Fitting a nanobody to a helical face of a DUF503 protein

A helix offers a binder few free backbone groups, so recognition falls largely to side chains. On this face of a DUF503 domain-containing protein from Calditrichota, charged and polar groups lie among hydrophobic ones. The problem is to cover the greasy parts without leaving the polar ones short of partners.

Target: MIVGILELELYLSGSDSLKYKRMILRSLRDRLRKKLNVSVAETALQEKWQRARLGIAVVSNRRAHADEVLQKAFALVDSVNEAEIIDHGFEYK

Starting nanobody: DVQLQASGGGSVQAGGSLRLSCVASQNIKTFYTMGWYRQVPGSQRERVALIYEEDLIYAGSVEGRFTISRDNAKNSIYLQMNNLKPEDSAVYYCRALYGRIYWGQGTQVTVSS

Structure prediction before any mutation:
């Protein structure tokens, strides 16, 4: 069993409130879950208006499949105009 | 390892056009995203245009004036920049996502009034 983990740090330059940030993150989380069937949570920086840290996880029998799903998750987040990825990390357990 | 070579920058007067090119060292169909970013000294790099799957995504400030395109046979993407404004002056960077983020060298675009 492989657990793939992608952590992303996001900068939301247009965010002027926690409410706005949470709206953007909820939309992104829902898209990730629907399109890729991954687990998604905000893991740090919850109090910051313009920063967020997301954890994305997938369970697979194969490292290559887990990696492909996480790469697609990375690309989906990268496609969002409201948020910029400023740091990332992959981990496999 | 991915290498990206950007070219086509230069100086033009406001209202003019430029076309940027970026050649990749591998098949660009393997990239998860590929696009253009720009940076004015003292500011963060900002996304200008991005190819994600079949979608072309633009910054609001350039929508309707800039067009990103790709030529898979030449492993290249392009940025056609029309109706240029002084605020478009920046160093433009090609960027690709393939396992991690890769950046090309910058090409300077200068738009004078």
């Amino acid at each position: 069993m492989i657990v793939g983990i992608l952590e992303l740090e996001l900068y939301l330059s247009g965010s002027d409130s926690l409410k706005y940030k949470r709206m953007i993150l909820r939309s992104l989380r829902d898209r990730l879950r629907k399109k890729l069937n991954v687990s998604v949570a905000e893991t740090a920086l919850q109090e910051k208006w313009q920063r967020a840290r997301l954890g994305i996880a997938v369970v697979s029998n194969r490292r290559a499949h887990a990696d492909e799903v996480l790469q697609k998750a990375f690309a989906l987040v990268d496609s969002v105009n409201e948020a910029e990825i400023i740091d990332h990390g992959f981990e496999y357990k | 390892d991915v290498q990206l070579q950007a070219s086509g920058g230069g100086s033009v007067q406001a209202g003019g056009s430029l076309r940027l090119s970026c050649v990749a060292s591998q098949n660009i169909k393997t990239f998860y995203t590929m696009g253009w970013y720009r940076q004015v000294p003292g500011s963060q790099r900002e996304r200008v245009a991005l190819i994600y799957e079949e979608d072309l995504i633009y910054a609001g400030s350039v929508e309707g004036r800039f067009t990103i395109s790709r030529d898979n046979a030449k492993n290249s993407i392009y940025l056609q920049m029309n109706n240029l404004k002084p605020e478009d002056s920046a160093v433009y960077y090609c960027r690709a996502l393939y396992g991690r983020i890769y950046w090309g060298q910058g090409t300077q675009v200068t738009v004078s009034s």

We have no binding measurements, and every structure and outcome here is a computed prediction. Residues are numbered sequentially along each chain, without an antibody scheme. Each mutant is built from and compared with the incumbent, the best design so far.

Problem: The first mutant carries T33->R in CDR1, with R100->K and I101->E in CDR3. T33 packs on target A75 and D78 and hydrogen-bonds to D78, R100 grazes target H88, and I101 rests on target F74. Is stronger binding predicted?

Solution: No, far weaker. No reliable pose emerges, so the blame cannot be assigned.

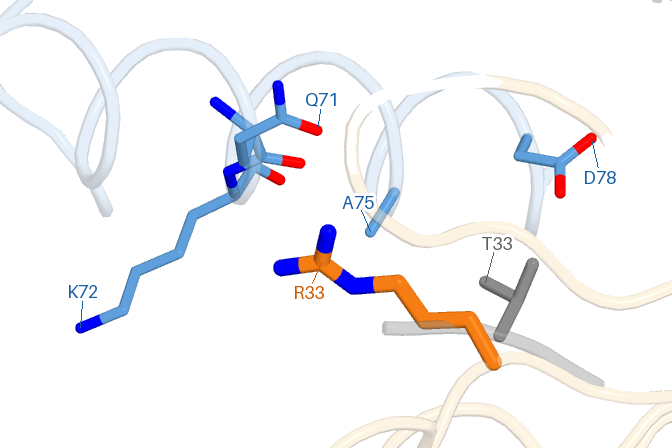
T33->R overlaid on the earlier pose near target Q71, K72, A75 and D78, with the old side chain gray, the new orange and the target blue. The close-ups each come from a single predicted structure, whose polar contacts are dashed; the description keeps to bonds found in a majority of the models.

Problem: Would you expect T33->Y, I57->Y and R95->K to destabilise the complex? T33 contacts target A75 and D78, I57 in CDR2 packs on target S79, and R95 in CDR3 forms a salt bridge with D78.

Solution: Yes, probably severely. The model cannot place this binder with confidence. Disturbing two partners of D78 may be the cause.

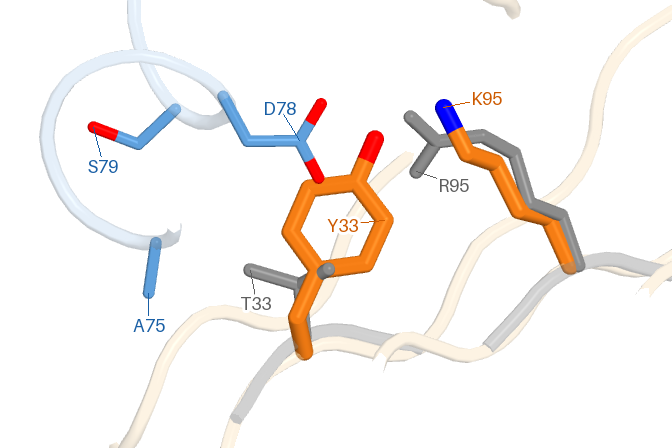
T33->Y and R95->K overlaid on the earlier pose, with target A75, D78 and S79.

Problem: Does T33->N alone, at that contact with target A75 and D78, make a better binder in the model?

Solution: Yes, and it becomes the incumbent. N33 keeps the D78 hydrogen bond and A75 packing, and its amide adds a bond to the A75 backbone, which may explain the gain. Nearby, binder L97 gains contact with D78, while I57 and I101 lose their packing.

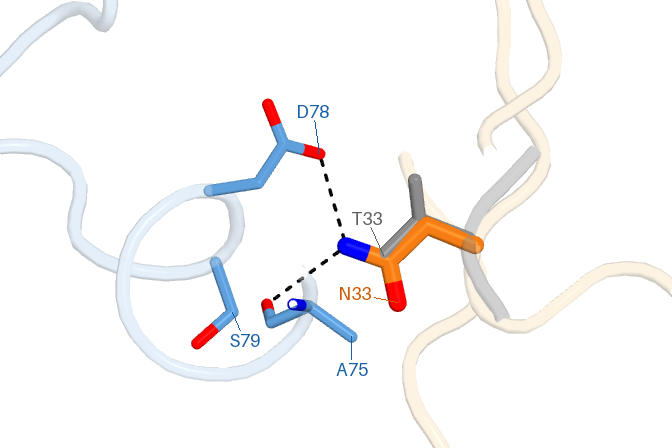
T33->N with target A75, D78 and S79.

Problem: Y32 in CDR1 lies against target Q71, K72 and A75. Is Y32->H predicted to bind more strongly than the incumbent?

Solution: No, much more weakly. H32 keeps Q71 and A75 but loses K72. The smaller ring probably covers less of the helix.

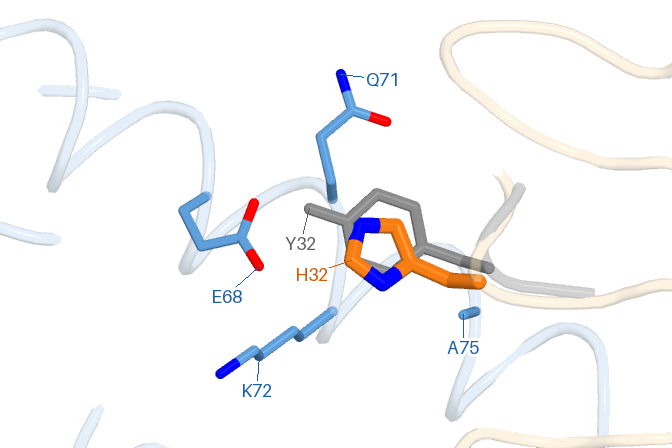
Y32->H with target E68, Q71, K72 and A75.

Problem: Would Y32->Q, replacing the same ring over target Q71, K72 and A75, destabilise the complex?

Solution: Yes, the predicted loss is large. Q32 packs only on A75. A flexible polar chain seems a poor substitute for a broad, flat surface.

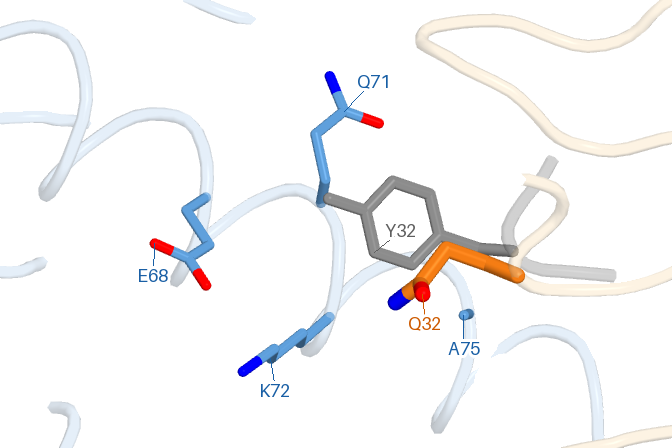
Y32->Q with target E68, Q71, K72 and A75.

Problem: Y98 in CDR3 only brushes target Q71. Does the model make Y98->R the better binder?

Solution: No, a poorer one. R98 brushes Q71 just as lightly, so the contacts do not explain the drop.

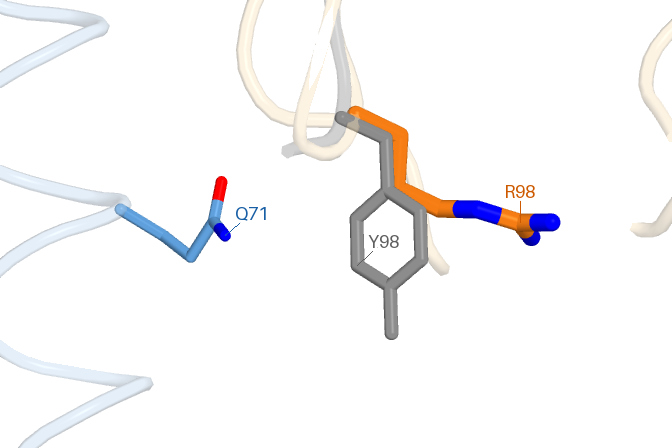
Y98->R with target Q71.

Problem: Is stronger binding predicted for Y98->V, at the same glancing contact with target Q71?

Solution: No, far weaker. V98 makes no lasting contact, and binder Y32 and L97 lose their packing on target A75 and D78, respectively. This position may affect how the neighbouring loops sit.

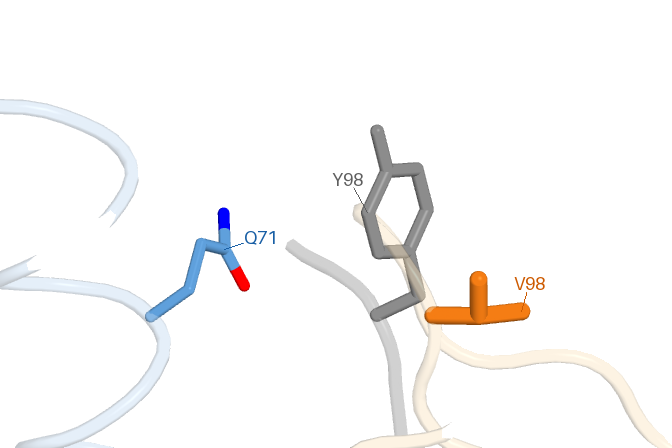
Y98->V with target Q71.

Problem: G99 in CDR3 hydrogen-bonds to target Q71 through its backbone. Would you expect G99->W to destabilise the complex?

Solution: No, the complex is likely stabilised, and this is the new incumbent. W99 keeps that bond, adds a backbone bond to target H88, and packs on D67, Q71 and F90. The indole probably buries surface that glycine leaves bare, outweighing the loss of binder L97's contact with A75.

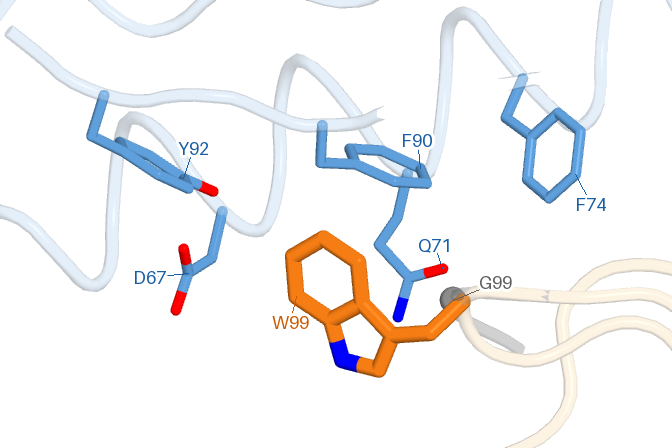
G99->W with target D67, Q71, F74, F90 and Y92.

Problem: N33 hydrogen-bonds to target D78 and the backbone of A75. Is N33->L a better binder by prediction?

Solution: No, it is poorer. L33 packs on A75, D78 and S79 but can form neither bond. Hydrocarbon beside a carboxylate is a likely cost.

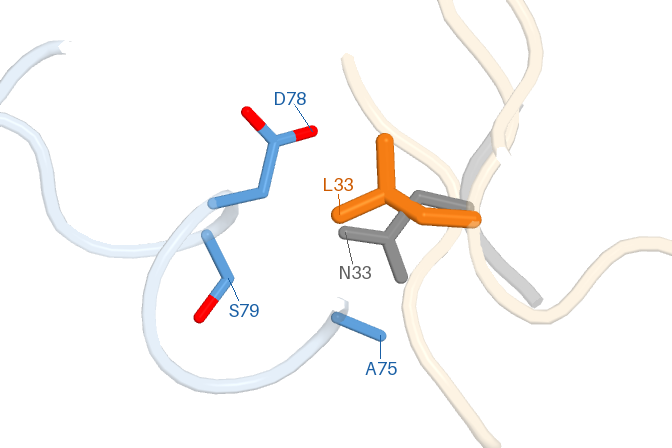
N33->L with target A75, D78 and S79.

Problem: Take L97->Y, Y98->Q and W99->N together. L97 packs on target F74 and D78, Y98 now packs on Q71, and W99 covers D67, Q71 and F90. Is the modelled binding stronger?

Solution: No, much weaker. Y97 hydrogen-bonds to Q71 and packs on Q71, F74 and A75, but Q98 has no stable contact and N99 keeps only the backbone bond to Q71. Losing the indole plausibly contributes, though it is not isolated here.

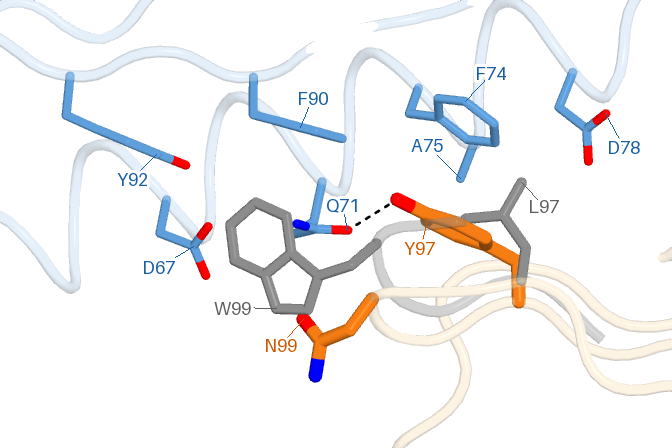
L97->Y and W99->N with target D67, Q71, F74, A75, D78, F90 and Y92.

Problem: Would Y32->E, E53->S and Y98->T destabilise the complex? Both tyrosines pack on target Q71, Y32 also covers K72 and A75, and E53 in CDR2 forms a salt bridge with target K35.

Solution: Yes, the model predicts a steep loss and finds no trustworthy pose. Two rings and a charge pair vanish together, and any could matter.

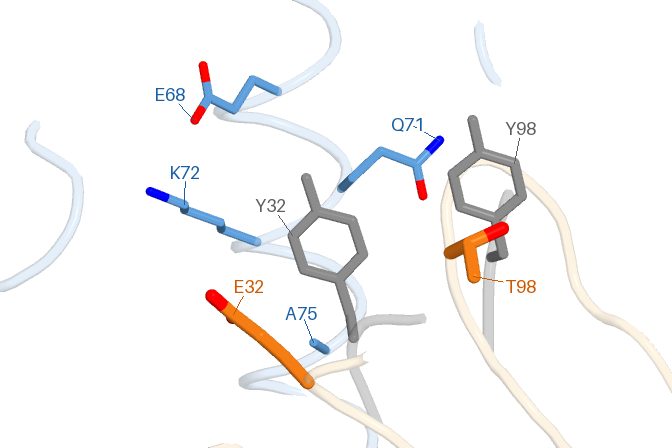
Y32->E and Y98->T with target E68, Q71, K72 and A75.

Problem: Do Y32->R, L50->P and Y52->R give a better predicted binder? Y32 covers target Q71, K72 and A75. In CDR2, L50 touches target S79, while Y52 hydrogen-bonds to K35 and packs on A75, L76 and S79.

Solution: No, a far poorer one, with no dependable pose. The arginines may be repelled by target K35 and K72, and proline may distort the strand.

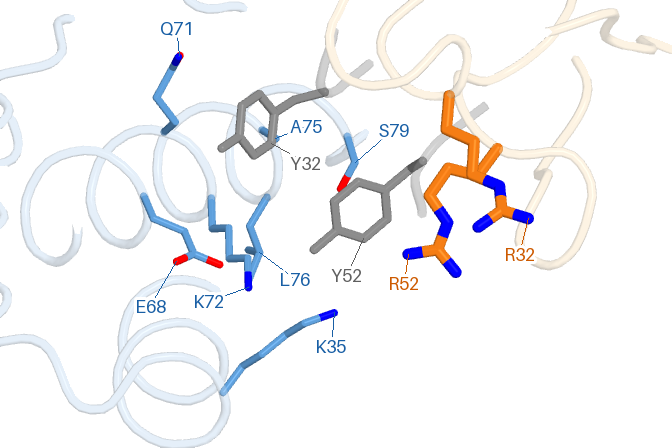
Y52->R and Y32->R overlaid on the earlier pose, with target K35, E68, Q71, K72, A75, L76 and S79.

Problem: Is Y52->I alone, at that contact with target K35, A75, L76 and S79, predicted to bind more strongly?

Solution: No, far more weakly. I52 reaches only A75, and binder Y32 slips off that residue. Tyrosine's reach and hydroxyl both appear useful, and isoleucine offers neither.

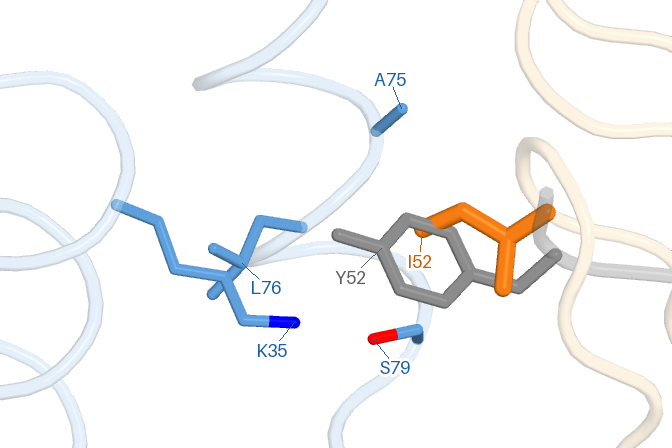
Y52->I with target K35, A75, L76 and S79.

Problem: Would you expect Y32->I, over target Q71, K72 and A75, to destabilise the complex?

Solution: Yes, it likely does. I32 holds Q71 and A75 but, like histidine and glutamine, misses K72. The contacts do not explain why this loss is milder than histidine's.

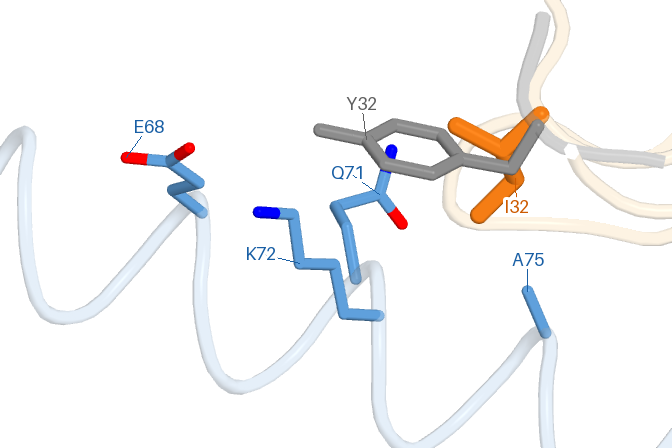
Y32->I with target E68, Q71, K72 and A75.

Problem: Now combine N33->T, Y98->R and I101->Y. N33 bonds to target A75 and D78, Y98 packs on Q71, and I101 only skims F74 and D78. Is the predicted binder better?

Solution: Yes, and it takes over as incumbent. Y101 packs on and hydrogen-bonds to D78, as does T33, while R98 grazes Q71. Framework R47 gains a salt bridge to D78. The fuller set of partners around this carboxylate may explain the gain, but no single replacement can claim it.

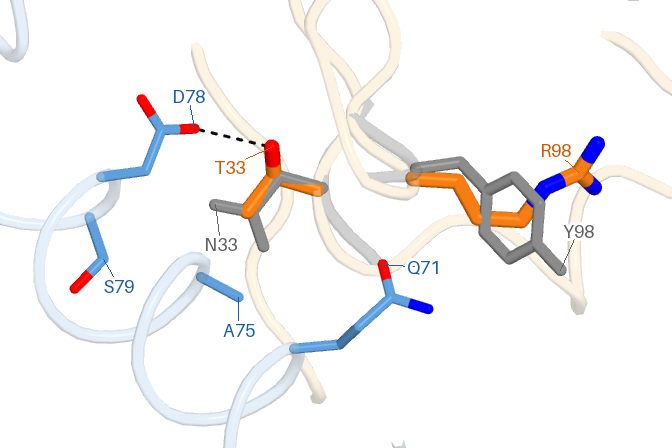
N33->T and Y98->R with target Q71, A75, D78 and S79.

Problem: Is stronger binding predicted with Y52->K, Y58->V and R98->P? Y52 contacts target K35, A75, L76 and S79, the backbone of Y58 bonds to target N81, and R98 grazes Q71.

Solution: No, far weaker, and the pose is unresolved. Losing Y52 is a reasonable suspect given the isoleucine result, though proline could also bend CDR3.

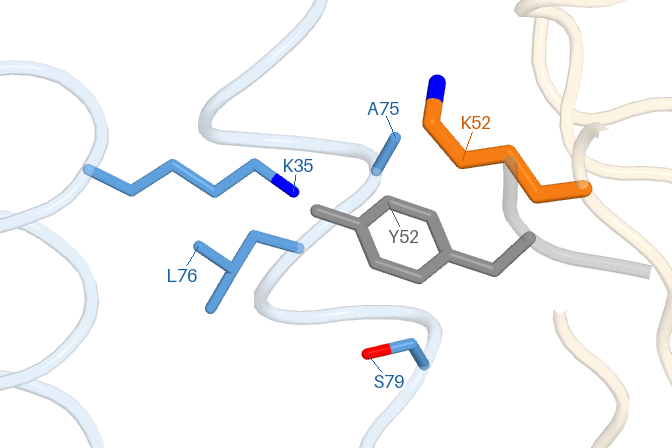
Y52->K overlaid on the earlier pose, with target K35, A75, L76 and S79.

Problem: R98 makes only slight contact with target Q71. Would R98->H destabilise the complex?

Solution: No, stability likely stays about the same, and the incumbent remains. H98 is equally peripheral, which may be why little changes.

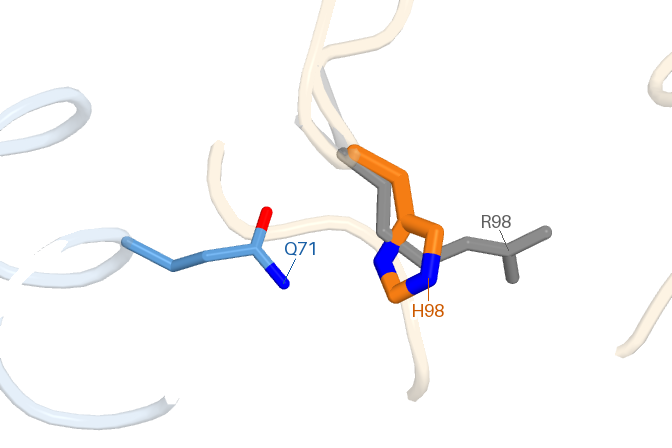
R98->H with target Q71.

The best design overall carries Y98->R, G99->W and I101->Y, with threonine restored at position 33. Its interface is modelled with confidence, and its predicted binding is far better than at the start.

Final nanobody: DVQLQASGGGSVQAGGSLRLSCVASQNIKTFYTMGWYRQVPGSQRERVALIYEEDLIYAGSVEGRFTISRDNAKNSIYLQMNNLKPEDSAVYYCRALRWRYYWGQGTQVTVSS

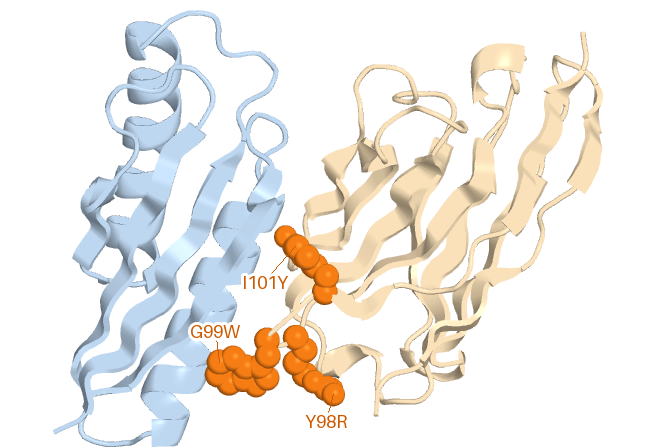
The final complex, with the target pale blue, the binder pale orange and side chains that differ from the start as orange spheres.

The predictions favor tyrosine at binder position 32, over target Q71 and K72, and at 52, reaching K35, A75, L76 and S79. They favor tryptophan at 99, extending the interface to D67 and F90. Around target D78 they favor hydrogen-bond donors and positive charge: threonine or asparagine at 33, tyrosine at 101, and arginines at 47 and 95. L97 on target F74 and the E53 salt bridge to K35 persist, although neither they nor those arginines are tested alone.

The predictions argue against shrinking the rings at 32 and 52, placing leucine at 33 or valine at 98, and swapping several established contacts at once.